A lysine stands amid leucines, a tryptophan and phenylalanines on the flagellar protein FlgN from Guyparkeria, its positive charge set in an oily stretch of helix with glutamates nearby. This surface is the target for a nanobody of 125 residues. Every statement about binding here rests on a computed assessment of a modelled complex, so neither structures nor outcomes are measurements.

Target sequence: MTDVSSIEASIEELDGLALSLDQIASRIEAGDQDETLSEMAEGLDQAEAQIAELVVEAESRQQLGDPRLVALKSDWLNRFERFFGLVERARRQLNGEAELRLSRHRASDAYLKNQVS

Starting nanobody: QVQLVESGGGSVQAGGSLRLSCAASGNISSIDAMGWFRQGPGKEREGVASISTRDGSTYYTDSVKGRFTISQDNAKNTIYLQMNSLKPEDTAMYFCAGSWLMPANRLNPEAYAYWGRGTQVTVSS

Computed backbone of the complex, before any changes:
Amino acid sequence: MTDVSSIEASIEELDGLALSLDQIASRIEAGDQDETLSEMAEGLDQAEAQIAELVVEAESRQQLGDPRLVALKSDWLNRFERFFGLVERARRQLNGEAELRLSRHRASDAYLKNQVS
Amino acid sequence: QVQLVESGGGSVQAGGSLRLSCAASGNISSIDAMGWFRQGPGKEREGVASISTRDGSTYYTDSVKGRFTISQDNAKNTIYLQMNSLKPEDTAMYFCAGSWLMPANRLNPEAYAYWGRGTQVTVSS
């Protein structure tokens, strides 16, 4: 019971989200539809929130030095760089056609809005 | 444990300037990004400015571009927000925040794990 409160469950959740986002990224790289960008933006927001929560939990348990967190940080930095590149390329492609709809005025796509601004 | 302490808030007339400071202490080598967020009365917290502790790159929300400048002093583990040409709409509680992992969305408050207690900025017309 007591190790249910450890950071392991949170790391496992992030691993599952990483697999899902890696699959979405591969679909985008293969030329898939605009719906996949929305799924990626939502997943990135979820990952950022879960990582922040994990860090607070890990610090309260003096587990920030855990090798799994060190690996997680490196892995997610690489994913954010890859995913940001995909989103930025798609945004540049769409800017001339749907500026107001896809820009900082579109509440449901806050990730694209904040990254461009 | 990381601690963030804001200072420099106060009251000023529209068109005036204030400089906010945020001193970081504790295990701060783990922080990839720092930023300023604000919350006005009855509003949700919103991102204002962010700076990378790794390469110094900055990001601002549109409503403050050209008026506010975020900067850092790594020797003092401190970031600043120089706020010029202040408007009544800038009235808010301003919070310093830190992120363990560089966020993809620099102005997403949910990406920031560490928070100060805030300092009030009031701009009168």

Numbering runs sequentially along each chain, with no antibody scheme. At the start, the binder's CDR3 loop makes most of the contacts. Its Trp100 lies against the target's Ile51, Val55, Leu69, Leu72 and Lys73, with Leu101 alongside, while Ala104, Asn105 and Asn108 hydrogen-bond to the target's Glu48. From CDR1, Asp32 forms a salt bridge with Lys73. Each design makes swaps in the binder and is compared with the baseline, the best design so far.

What happens to predicted affinity when Tyr59→Ser and Tyr114→Trp are introduced?

Result: It rises, and both swaps enter the baseline. Position 59, in CDR2, has no steady contact before or after. In CDR3, Trp114 keeps the tyrosine's packing and hydrogen bond with the target's Glu59 and also reaches Val55. The larger ring plausibly covers more nonpolar surface, though neither swap is tested alone. The binder's Arg54 also ends up near the like-charged Lys73.

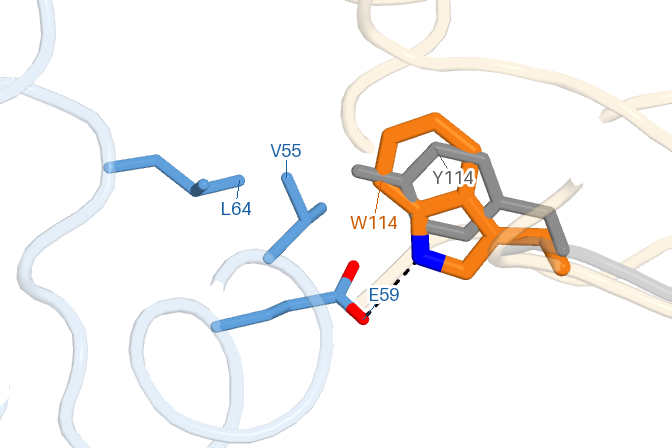
Tyr114→Trp beside the target's Val55, Glu59 and Leu64, with the old side chain gray, the new one orange and target residues blue. Here and below, any dashes link polar atoms that lie close in one sampled model; only those that persist from model to model count as bonds in the text.

Weaker or stronger in the prediction: the binder with Leu101→Lys and Ala113→Tyr?

Result: Much weaker, with no reliable pose. In the baseline, Leu101 sits among the target's Ile51, Lys73, Trp76, Leu77 and Phe80, and Ala113 fits against Ala52 and Val55. Lysine would bring charge into an oily patch beside another lysine, and tyrosine may crowd a spot suited to a methyl group.

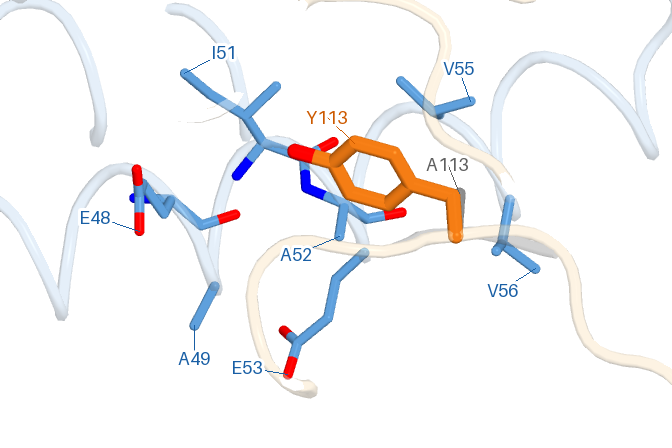
Ala113→Tyr laid onto the baseline pose, near the target's Glu48, Ile51, Ala52 and Val55.

Up, down or flat: where do Asp32→Tyr and Glu110→Asn send computed binding?

Result: Far down, and the model cannot place the binder with confidence. Tyrosine lacks the charge that pairs Asp32 with the target's Lys73, while asparagine shortens a CDR3 side chain that rests on the target's Ala49. Their shares of the loss cannot be separated.

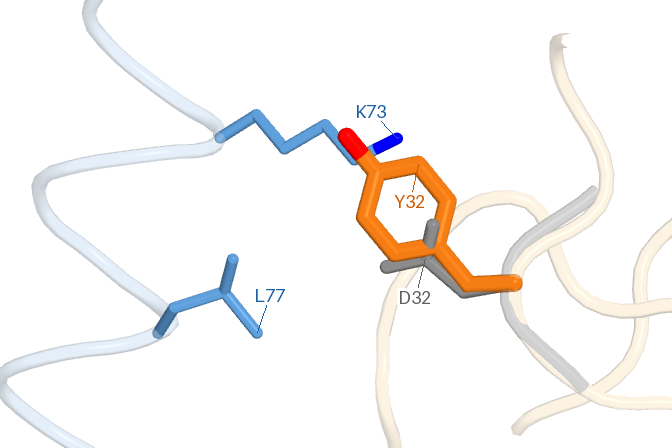
Asp32→Tyr overlaid on the baseline pose, with the target's Lys73 and Leu77.

How does predicted affinity respond to Arg54→His and Leu101→Pro?

Result: It falls steeply, and the binder docks differently. His54, in CDR2, has no steady contact, so the like-charge encounter with the target's Lys73 is gone. Pro101 touches Ile51, Ala52 and Val55, having left Lys73, Trp76, Leu77 and Phe80. Proline restricts the backbone and may reshape CDR3, outweighing any relief from repulsion.

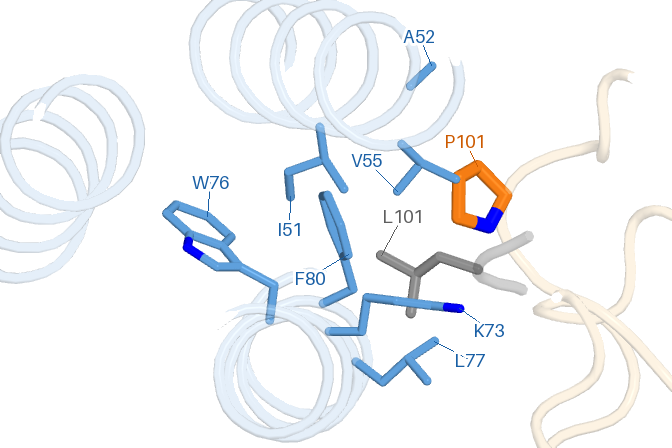
Leu101→Pro with the target's Ile51, Ala52, Val55, Trp76, Leu77 and Phe80.

Is the binder with Leu101→Phe and Pro103→Tyr expected to be weaker or stronger?

Result: Neither, so the baseline stands. Phe101 keeps leucine's contacts with the target, apart from Lys73. Pro103 only grazes Glu48, whereas Tyr103 lies against Phe80, Glu81 and Phe84. The binder's Arg106 gains salt bridges to Asp45 and Glu48, and Arg54 leaves Lys73, but the backbones of Ala104 and Asn105 lose their bonds to Glu48. Gains and losses appear to cancel.

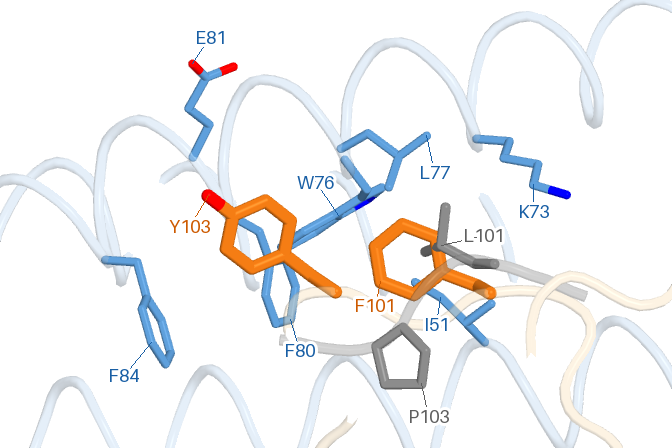
Leu101→Phe and Pro103→Tyr among the target's Ile51, Trp76, Leu77, Phe80, Glu81 and Phe84.

Does modelled binding go up, go down or stay flat with Leu101→Gly and Ala104→Ser?

Result: Sharply down, without a dependable pose. Glycine removes the side chain that fills the target's patch around Trp76 and Leu77, and may loosen the loop. Serine could keep Ala104's backbone bond to Glu48, but would set a hydroxyl against the nonpolar Phe80.

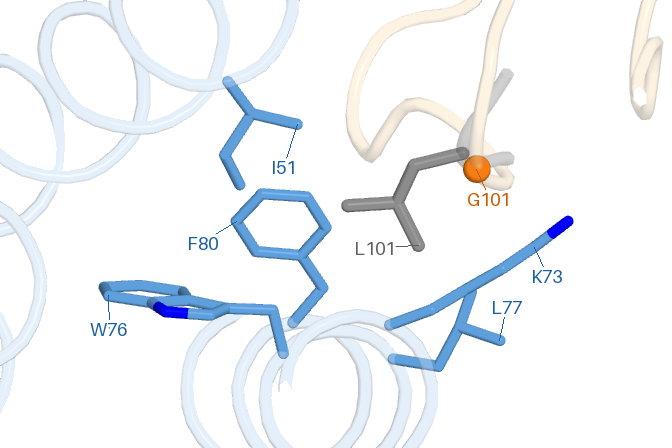
Leu101→Gly on the baseline pose, with the target's Ile51, Lys73, Trp76, Leu77 and Phe80.

What becomes of predicted affinity with Asp32→Val and Ala111→Val?

Result: It drops a long way, and no convincing complex forms in the model. Val32 cannot make the salt bridge to the target's Lys73. Ala111, in CDR3, lies against Glu48, where a branched side chain might disturb the neighbouring hydrogen bonds.

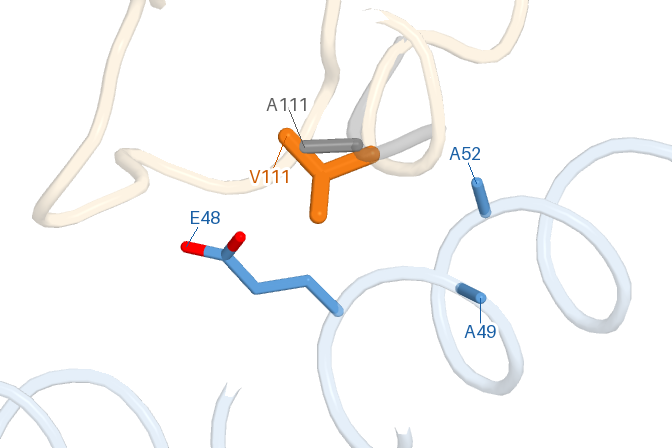
Ala111→Val superimposed on the baseline pose, beside the target's Glu48, Ala49 and Ala52.

Weaker or stronger, as computed: the binder with Trp100→Phe and Trp114→Arg?

Result: Far weaker, its position left uncertain. Both tryptophans cover the target's Val55 in the baseline. Phenylalanine offers a smaller ring, and arginine, though it could in principle pair with Glu59, gives up an aromatic face. Thinning both contacts at once may be too costly.

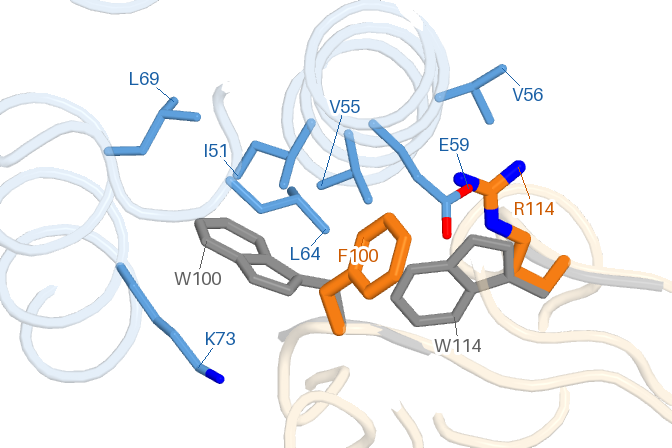
Trp100→Phe and Trp114→Arg on the baseline pose, near the target's Ile51, Val55, Glu59, Leu69 and Lys73.

Up, down or flat: what is predicted for binding with Asp32→Thr and Leu101→Tyr?

Result: Well down, with no trustworthy pose. Threonine removes the charge facing the target's Lys73. Phenylalanine fits at 101 in an earlier design, so ring size alone is an unlikely cause; tyrosine's hydroxyl may suit the oily patch poorly, or the swap at 32 may be responsible.

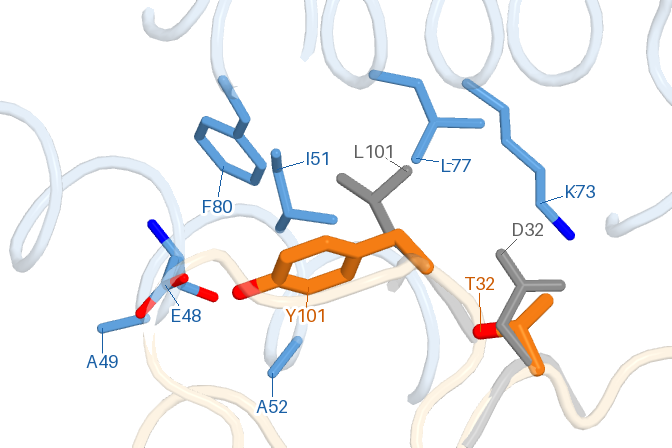
Leu101→Tyr and Asp32→Thr on the baseline pose, with the target's Ile51, Lys73, Leu77 and Phe80.

What happens to expected affinity when the binder takes Trp100→Asp and Glu110→Met?

Result: It falls heavily, and the model settles on no clear arrangement. Aspartate puts a small, charged group where a broad ring covers the target's Ile51, Val55, Leu69 and Leu72, a likely penalty even with Lys73 close by. Whatever methionine does beside Ala49 is obscured.

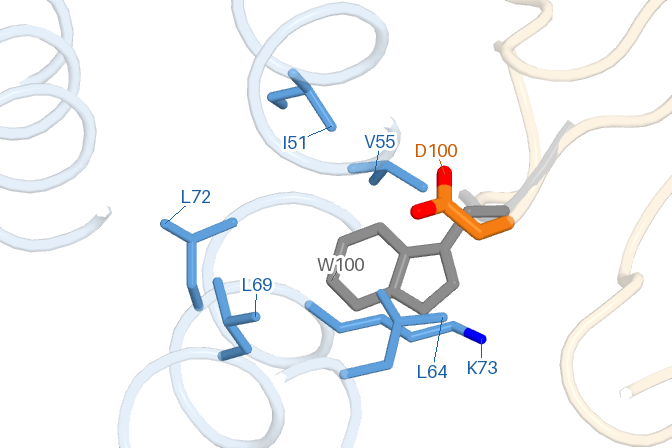
Trp100→Asp laid onto the baseline pose, among the target's Ile51, Val55, Leu69, Leu72 and Lys73.

Do Asp32→Asn and Ala104→Asn make a weaker or a stronger predicted binder?

Result: A much weaker one, which cannot be docked reliably. Asn32 keeps aspartate's shape but lacks its charge for the target's Lys73. Asn104 adds polar bulk where alanine meets Phe80 and may unsettle the backbone bond to Glu48.

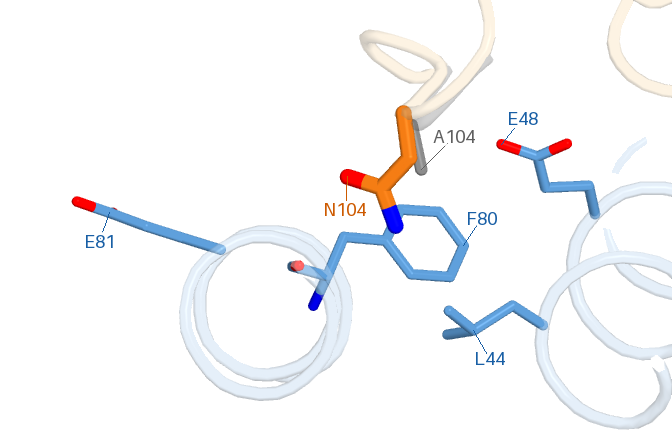
Ala104→Asn overlaid on the baseline pose, with the target's Leu44, Glu48, Phe80 and Glu81.

Is computed binding up, down or flat after Trp100→Phe and Met102→Phe?

Result: Down. Phe100 keeps the target's Val55, Leu69 and Lys73, including the backbone bond to Lys73, but no longer reaches Ile51 or Leu72. Phe102, like the methionine, merely brushes Leu77 and Phe80. The binder's Asn108 loses its bond to Glu48, and Arg54 moves off Lys73. The smaller ring at 100 probably fills its site less completely.

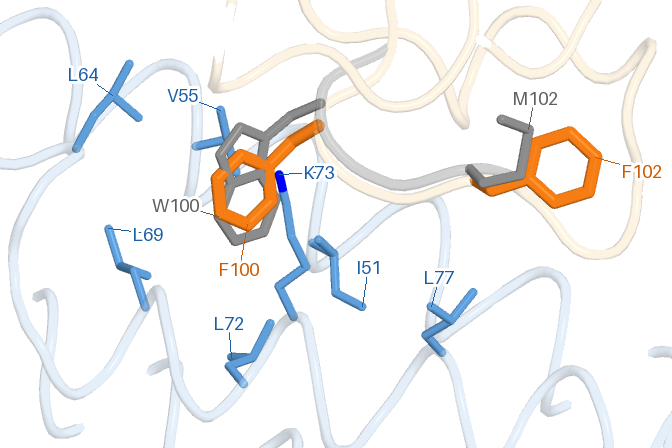
Trp100→Phe and Met102→Phe with the target's Ile51, Val55, Leu69, Leu72, Lys73 and Leu77.

How does modelled affinity change with Asp32→Glu and Ala111→Ile?

Result: It falls markedly, and the placement is unreliable. Glutamate retains the negative charge, so charge at 32 is not enough to protect this design. Its extra length may matter, or isoleucine may be too bulky where Ala111 meets the target's Glu48.

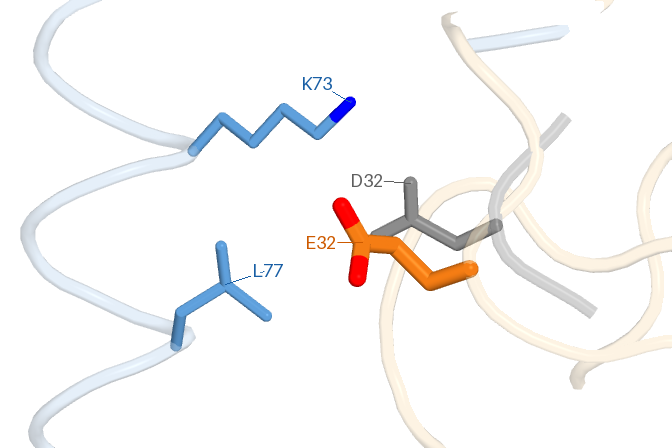
Asp32→Glu with the target's Lys73 and Leu77.

Weaker or stronger in the model: the binder with Trp100→Gln and Asn108→Phe?

Result: Far weaker, with no credible pose. Glutamine is polar and too slim to replace tryptophan across the target's Ile51, Val55 and leucines. Phenylalanine's side chain cannot supply Asn108's hydrogen bond to Glu48. Either loss could undermine CDR3.

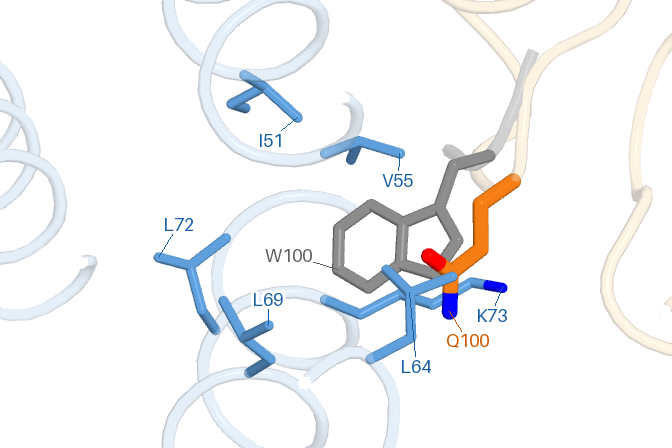
Trp100→Gln on the baseline pose, near the target's Ile51, Val55, Leu69, Leu72 and Lys73.

Up, down or flat: how do Asp32→Met and Leu101→Trp affect predicted binding?

Result: Steeply down, and the binding geometry is unresolved. Methionine offers the target's Lys73 no salt bridge. Tryptophan is hydrophobic, but may exceed the room that leucine occupies beside Trp76, Leu77 and Phe80.

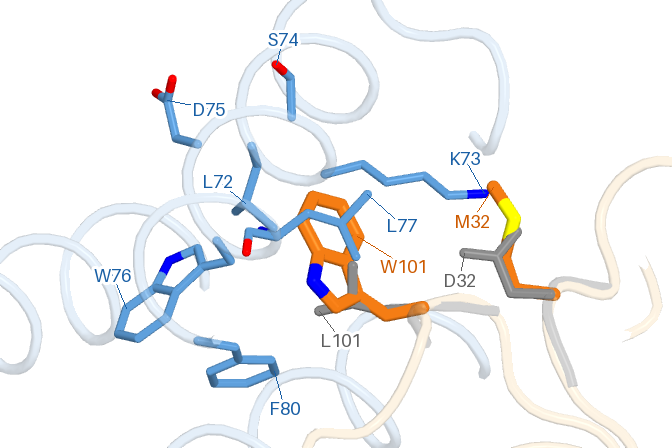
Leu101→Trp and Asp32→Met on the baseline pose, with the target's Lys73, Trp76, Leu77 and Phe80.

What happens to predicted affinity when Ser59→Tyr and Glu110→Ser are introduced?

Result: It rises greatly, and both swaps join the baseline. Where Ser59 has no steady contact, the restored Tyr59 lies on the target's Phe84 and hydrogen-bonds to Glu88 and Arg91. Ser110 still touches Ala49. The binder's Arg54 leaves Lys73 and, along with Arg106, forms a salt bridge to Glu81. Pro103 now rests on Glu48, while Asp32 loses its bridge to Lys73.

Tyr59 makes no steady contact in the starting design, so its new role depends on the other swaps. A small, neutral residue near the target's acidic Asp45 and Glu48 may let the binder settle closer. Asparagine and methionine also remove the charge at 110 and fare badly, but each comes with another swap, so this remains an inference.

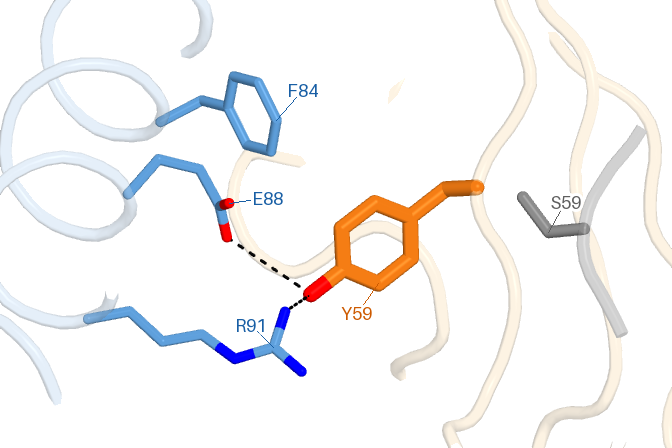
Ser59→Tyr with the target's Phe84, Glu88 and Arg91.

Is the binder with Asp32→Leu and Ser110→Trp predicted to be weaker or stronger?

Result: Much weaker, and it adopts another pose. Asp32 only skims the target's Leu77 in the baseline, whereas Leu32 lands on Glu48. Trp110 leaves Ala49 for Val55, Leu64, Leu69 and Lys73, with hydrogen bonds to Leu64 and Lys73. This is largely Trp100's former site, which suggests that the new ring competes for it or does not fit beside Ala49.

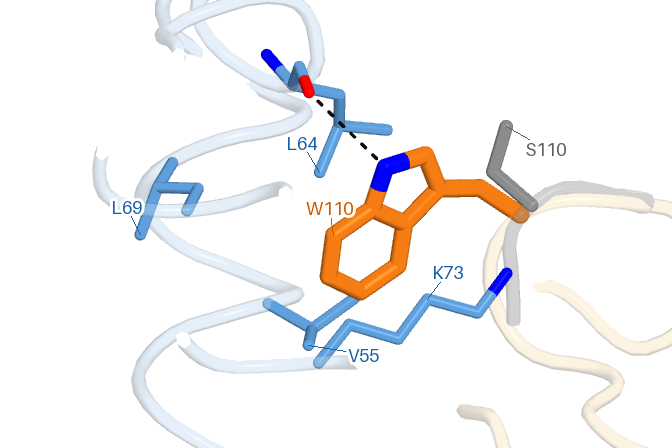
Ser110→Trp with the old binder laid onto the new pose, beside the target's Val55, Leu64, Leu69 and Lys73.

The best design overall is the one made by Ser59→Tyr and Glu110→Ser. With position 59 back to tyrosine, it differs from the start only by Glu110→Ser and Tyr114→Trp. Its predicted binding is far better, and its interface is modelled with confidence.

Final nanobody: QVQLVESGGGSVQAGGSLRLSCAASGNISSIDAMGWFRQGPGKEREGVASISTRDGSTYYTDSVKGRFTISQDNAKNTIYLQMNSLKPEDTAMYFCAGSWLMPANRLNPSAYAWWGRGTQVTVSS

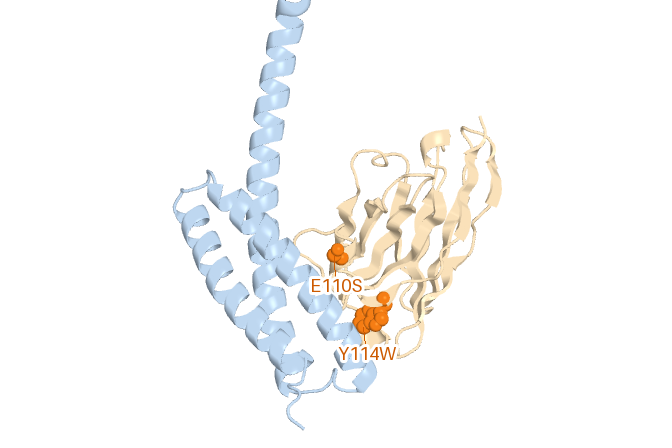
The whole final complex, target pale blue and binder pale orange, with side chains that differ from the start as orange spheres.

The predictions favor a hydrophobic core in CDR3: tryptophan at 100 across the target's Ile51, Val55, Leu69, Leu72 and Lys73, and leucine, or perhaps phenylalanine, at 101 against Trp76, Leu77 and Phe80. Around it, they favor tryptophan at 114 over Val55 and Glu59, small residues at 104, 110, 111 and 113, and hydrogen bonds from Ala104, Asn105 and Asn108 to the target's Glu48. The binder's Arg54 and Arg106 complement Glu81, while Tyr59 offers a ring to Phe84 and a hydroxyl to Glu88 and Arg91.

They disfavor smaller or polar residues at 100; charge, glycine, proline or rings larger than phenylalanine's at 101; and bulk at the small positions. Asp32 is safest kept, since every design replacing it fares much worse, although the best design does without its salt bridge and the contacts leave this unexplained. Because all swaps come in pairs, these preferences are firmer for the combinations than for any single residue.